# Editing a minibinder against an AsnC family regulator

The binder covered a helix, an adjoining loop and an exposed strand edge on an AsnC family transcriptional regulator from Streptosporangiales. Every structure and binding effect described here was computed, not measured.

Target sequence: MELDAVDERILQLLGEEGRRSNRELARIIGVTEGTIRSRVRRLLAENVMQIVAGVNPEWKGYSIDSSFSLRVEFDKAKDIATRLVGYPEIRFVALTTGADDIRFTAMFKSHEHFKEFVTVELAGIPGILQVRTSTALSVLKHTYDWRPVPKEPGIGLEEEDEDDVEADRPAQ

Starting binder: SLREELDKNGSASYQFKDKDGNIVDVFLRDRPDNPDEFTALLIKRFPDGTENKVTVIADKELFL

Modelled complex:
């Protein structure tokens, strides 16, 4: 999918305020509301962006924020990581380079929830050799502002903070 | 307590049965170079006779 200047402006404006209406976007960008509606539907359908409520985990009783680094058996990282995606406690899963193979973060409601997850769920996954875990003492920065990026890699964070109005890249 | 036993002896262990009936052995050891952490060896034994072994390095305060 190729993005044009209108698509990129939509992404920028919804990244700043996800509740902007199609009518407001049309007014700001200078196109019809019908054009905006069509583009927003396409951007969502193609997974270029998501519009979601960012729920503070504290309202669901999650108070423990932990990171995990896994060393796994050779050739098992993709299968194990795919299985980890299915756990509701887990918020982020990545295959990594370096001494470990998988990194994920998870949130828990209690020490008992954390302990059960490690001793029951992780211990039940064949091929996990070592788990290193640490828990945040306090969270100093957390943003619910997830901005979808174009499928082309390499765009820096400052392009998402658009004082220059338009991250105007030709669709290619 | 497990925390007290670990701190006093440098090691502790316990066993439990999970919700699916699997036996889990937990062997705890101090990390002398990092006193806020410990190592746990988890051995999970399934009814078919297979087992998983996992080494966990974790913060004593949360896990214990």
């Amino acid at each position: 999918m190729e993005l044009d200047a209108v698509d990129e402006r939509i992404l920028q404006l919804l990244g700043e305020e996800g509740r902007r209406s199609n009518r407001e976007l049309a007014r700001i960008i200078g196109v019809t509301e019908g054009t905006i509606r069509s583009r927003v539907r396409r951007l969502l359908a193609e997974n270029v962006m998501q519009i979601v409520a960012g729920v503070n985990p504290e309202w669901k009783g999650y108070s423990i924020d932990s990171s995990f680094s896994l060393r796994v058996e050779f050739d098992k990282a993709k299968d194990i990581a795919t299985r980890l995606v299915g756990y509701p406690e887990i918020r982020f899963v990545a295959l990594t380079t370096g001494a470990d193979d998988i990194r994920f973060t998870a949130m828990f409601k209690s020490h008992e929830h954390f302990k059960e997850f490690v001793t029951v769920e992780l211990a039940g996954i064949p091929g996990i050799l070592q788990v290193r875990t640490s828990t945040a003492l306090s969270v100093l920065k957390h943003t619910y502002d997830w901005r979808p990026v174009p499928k082309e890699p390499g765009i820096g964070l400052e392009e998402e903070d658009e004082d220059d109005v338009e991250a105007d890249r030709p669709a290619q | 307590s497990l925390r007290e036993e670990l701190d006093k002896n440098g090691s502790a262990s316990y066993q439990f049965k999970d919700k699916d009936g699997n036996i889990v052995d937990v062997f705890l050891r101090d990390r002398p170079d990092n006193p806020d952490e410990f190592t746990a060896l988890l051995i999970k034994r399934f009814p078919d006779g297979t087992e998983n072994k996992v080494t966990v390095i974790a913060d004593k305060e949360l896990f214990l």

In the starting model, the binder's fourth strand paired with target L129, V131 and T133. Its first and third strands lay against the target helix around V118 to G124, and its tail reached target H111 and F114. This design was the first parent sequence, the best design so far, against which edits were compared.

## Round 1: F16Q/V56N

Against the parent sequence, the F16Q/V56N variant lost heavily on predicted affinity. Binder F16 had rested on target T119 and V120, and binder V56 on target V118. The variant could not be placed on the target with confidence, so its contacts were unknown. Putting polar amides at two hydrophobic contacts was a plausible cause.

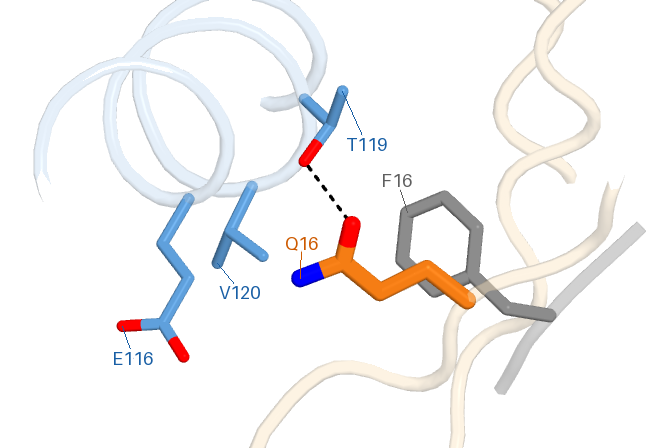
F16Q near target E116, T119 and V120, with the old side chain gray, the new one orange and target residues blue. Here and below, any dashes link polar atoms that lie close in one sampled model; a bond that most other predictions lack is treated as absent in the text.

## Round 2: F46T/I57D

F46T/I57D weakened predicted binding. Binder F46 had covered target G124, whereas the smaller threonine made no lasting contact. D57 kept the strand pairing and hydrogen-bonded to target Q130, but the salt bridge between binder E37 and target R132 disappeared. The added polar contact apparently did not repay these losses.

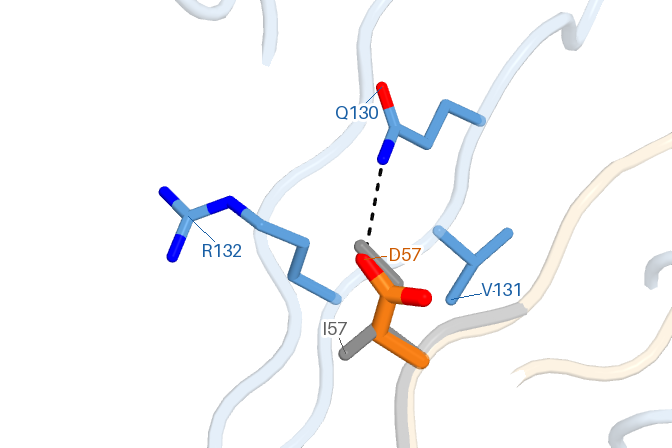
I57D beside target Q130, V131 and R132.

## Round 3: L42R/K53I

The complex bearing L42R/K53I was predicted to be much looser than the parent's. Binder L42 had nestled against target V118, T119 and A123. Arginine reached only A123, adding a backbone hydrogen bond, and binder F16 and D18 lost their hold on the helix. Position 53 stayed marginal, so a long, charged side chain on the mostly nonpolar patch seemed the likelier problem.

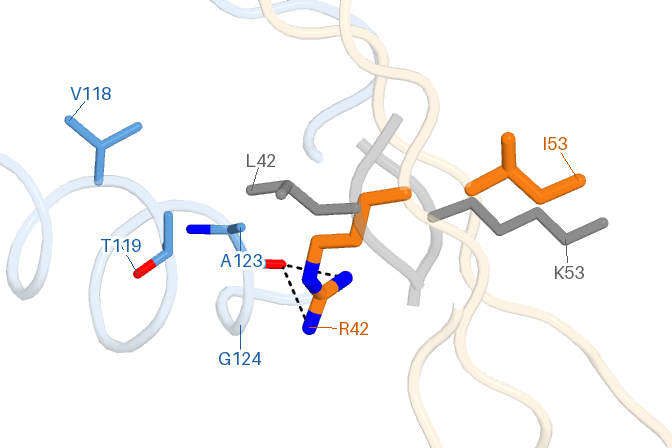
L42R/K53I with target V118, T119, A123 and G124.

## Round 4: D18N/R31Y

The D18N/R31Y variant fell behind the parent sequence on computed affinity. Tyrosine replaced the like-charge pairing of binder R31 and target R132 with a hydrogen bond, which looked favorable in isolation. However, N18 only grazed target V120, where D18 had packed, and binder F16 lost that contact too. Poorer helix coverage may have outweighed the charge relief.

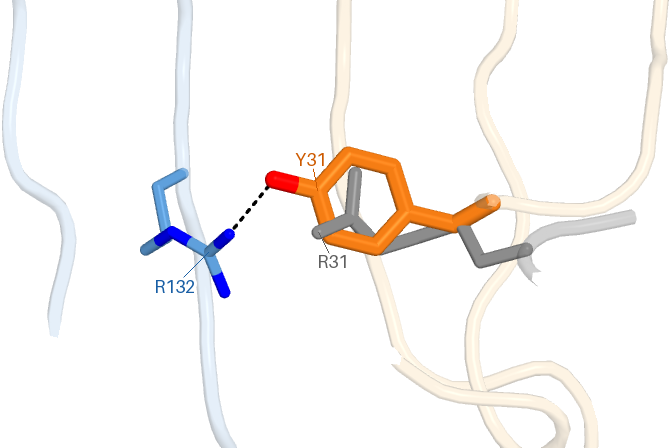
R31Y beside target R132.

## Round 5: F16L/I57T

F16L/I57T left predicted binding about unchanged. Binder L16 kept target T119 but lost V120, while T57 kept target R132 but lost Q130. The backbone hydrogen bonds to target V131 and T133 survived, perhaps helped by threonine being β-branched and strand-friendly like isoleucine. The parent sequence was retained.

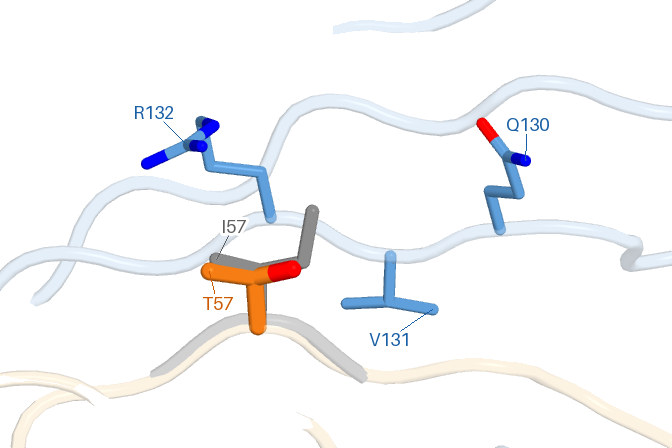
I57T beside target Q130, V131 and R132.

## Round 6: D18N/K19E

With D18N/K19E, the modelled complex was likely looser than the parent's. Binder K19 had formed a salt bridge with target E121, whereas glutamate sat near the like-charged target E116. N18 again drew back from target V120, and binder K44 lost its hydrogen bond to that residue's backbone. Charge repulsion and thinner packing could both have contributed.

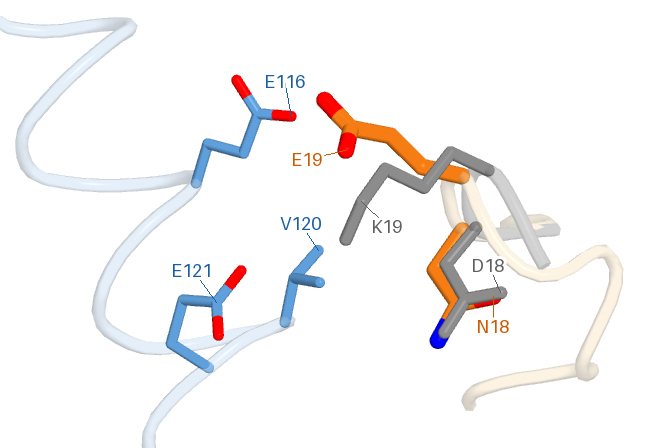
D18N/K19E near target E116, V120 and E121.

## Round 7: K44Y/A58F

Against the parent sequence, K44Y/A58F lost by a wide margin on predicted affinity. Locally, both rings looked productive. Binder Y44 added a hydrogen bond to the backbone of target T119, and F58 reached target F114, V118 and T133, where alanine had only brushed T133. Yet binder L42 lost target V118 and A123, suggesting that the added bulk displaced existing packing.

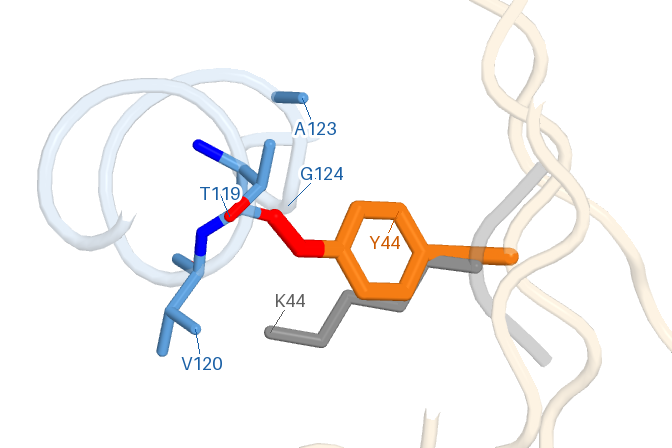
K44Y against target T119, V120, A123 and G124.

## Round 8: K44M/A58I

K44M/A58I strengthened predicted binding and became the parent sequence. Methionine gave up binder K44's hydrogen bond to the backbone of target V120 and instead lay across V120, A123 and G124. Binder I58 reached target F114, and I57 gained a backbone hydrogen bond to target T133.

These gains came despite the loss of binder K19's salt bridge and of binder F63's contacts with target F114 and V118. Aliphatic side chains seemed to fit where the aromatic pair had not, although neither edit was tested alone.

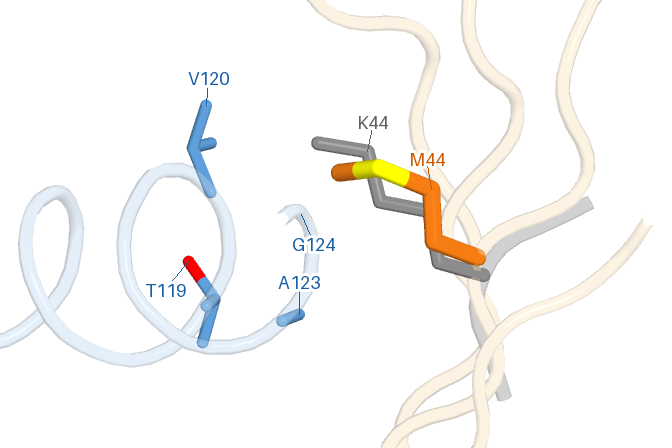
K44M against target T119, V120, A123 and G124.

## Round 9: E37G/N52K

The complex with E37G/N52K was expected to be far looser than with the new parent sequence. Glycine removed binder E37's salt bridge to target R132 and may have destabilized its own strand. Binder N52 had hydrogen-bonded to the backbone of target A123 and G124 and touched P126. Lysine bonded to A123 and I125 instead, losing the proline contact, and binder L42 slipped off target V118 and A123.

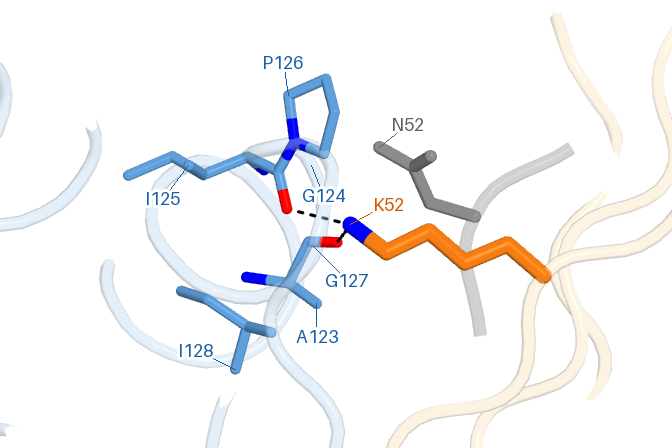
N52K beside the target stretch from A123 to I128.

## Round 10: F16L/D59E

The F16L/D59E variant trailed the parent sequence on computed affinity. Binder L16 only skimmed target T119 and V120, E59 found no steady partner, and binder L62 lost target T135. Leucine had been tolerated in round 5, so any cost from it appeared to depend on the surrounding sequence.

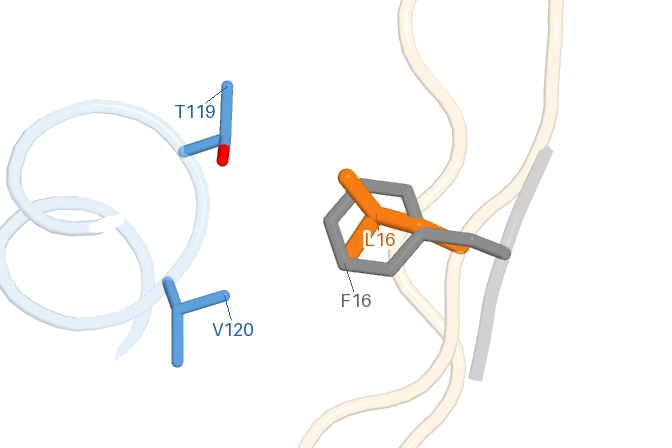
F16L near target T119 and V120.

## Round 11: D59E/L62I

D59E/L62I improved predicted binding, and both edits were carried forward. Binder D59 had hardly reached target T133, but the longer glutamate now hydrogen-bonded to the backbone of T135. Binder I62 gave up T135 while keeping target I64, H111 and F114. Binder E61 gained a backbone hydrogen bond to target H111, and F63 regained target F114. Because E59 had made no such bond in round 10, the pair may have worked by reseating the tail.

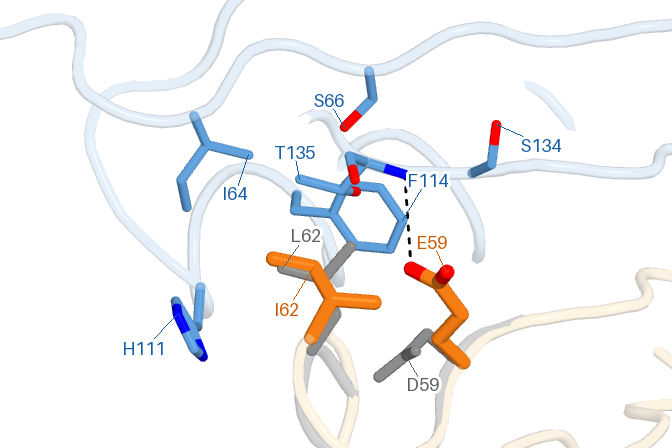
D59E/L62I among target I64, H111, F114 and T135.

## Round 12: D18E/E61D

The modelled complex bearing D18E/E61D was likely no different in strength from the parent's. Binder E18 packed on target V120 as aspartate had, while D61 lost the backbone hydrogen bond to target H111. Both edits conserved charge, and that bond seemed dispensable here. Neither was kept.

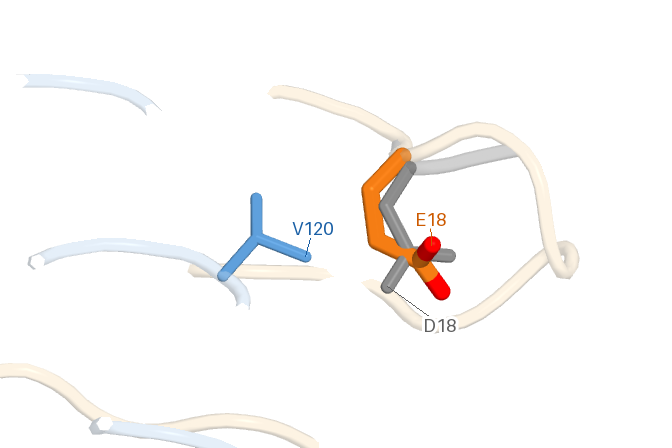
D18E beside target V120.

## Round 13: F16W/T55V

Against the parent sequence, F16W/T55V lost sharply on predicted affinity. Binder W16 kept target V120 but lost T119, and binder D18 came away from V120. V55 retained threonine's backbone pairing with target L129 and V131. The larger ring may have fitted poorly, but these modest contact changes did not explain so large a drop.

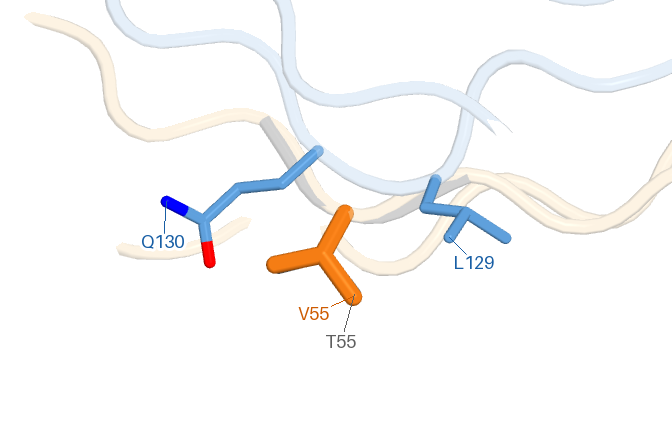
T55V beside target L129 and Q130.

## Round 14: R31Y/I57V

R31Y/I57V reduced predicted binding. Binder Y31 removed the like charge near target R132 but this time formed no stable contact, and V57 kept isoleucine's contacts. Farther off, binder E61 and F63 lost target H111 and F114, respectively, for no evident local reason.

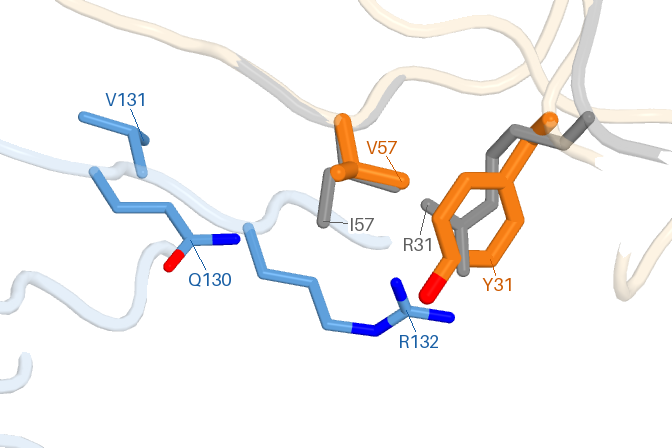
R31Y/I57V near target Q130, V131 and R132.

## Round 15: F16Q/E61Q

The F16Q/E61Q complex was computed to be looser than the parent's. Binder Q16 hydrogen-bonded to target T119 and still touched V120, but offered less nonpolar surface than phenylalanine. Q61 lost the bond to target H111, and binder N52 lost its bond to target G124. Since the H111 bond had also gone in round 12 without evident cost, position 16 was the stronger suspect.

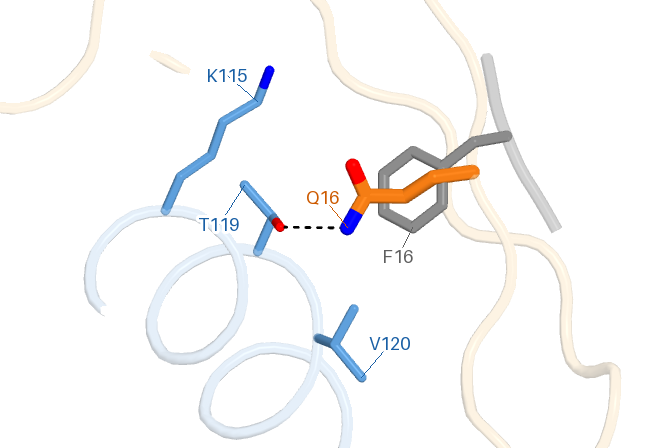
F16Q near target K115, T119 and V120.

## Round 16: N52A/I62M

The N52A/I62M variant lost to the parent sequence on predicted affinity. Alanine could not make binder N52's side-chain hydrogen bonds to the target backbone at A123 and G124. Binder M62 added target T135 but lost its backbone bond to H111, and binder E61 and F63 also lost contacts. Both sites probably contributed.

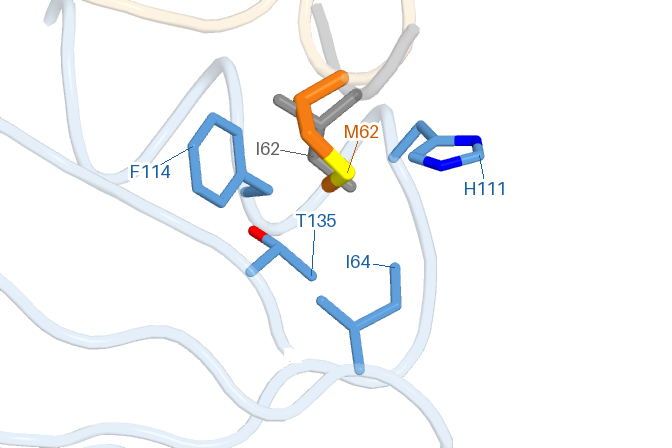
I62M among target I64, H111, F114 and T135.

## The final design and what the target wants

The best design came from round 11 and carried K44M/A58I/D59E/L62I. It was predicted to bind far better than the start, with a confidently modelled interface.

Final binder: SLREELDKNGSASYQFKDKDGNIVDVFLRDRPDNPDEFTALLIMRFPDGTENKVTVIIEKEIFL

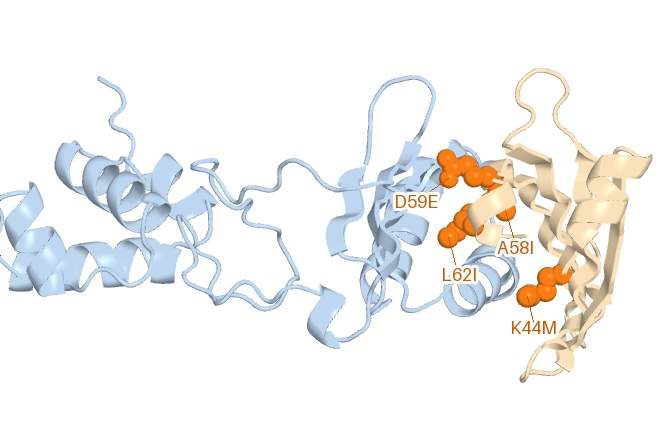
The whole final complex, with the target pale blue, the binder pale orange and side chains that differ from the start as orange spheres.

The predictions favored a paired strand beside a closely fitted hydrophobic face. Binder positions 55 and 57 supplied backbone bonds to target L129, V131 and T133. Binder F16, L42, M44, F46, V54 and V56 covered the target surface from V118 to I128, while I58, I62 and F63 gathered around target F114. Medium aliphatic side chains suited positions 44, 58 and 62, and no variant replacing F16 improved on its parent.

Polar groups were favored where they had a defined partner: binder E37 with target R132, N52 with the backbone of target A123 and G124, and E59 with that of target T135. Because edits came in pairs, these preferences remained inferences. The predictions argued against polar or charged replacements on the hydrophobic face, aromatic rings at both 44 and 58, an acid at 19 near target E116, and new hydrogen bonds gained at the expense of packing.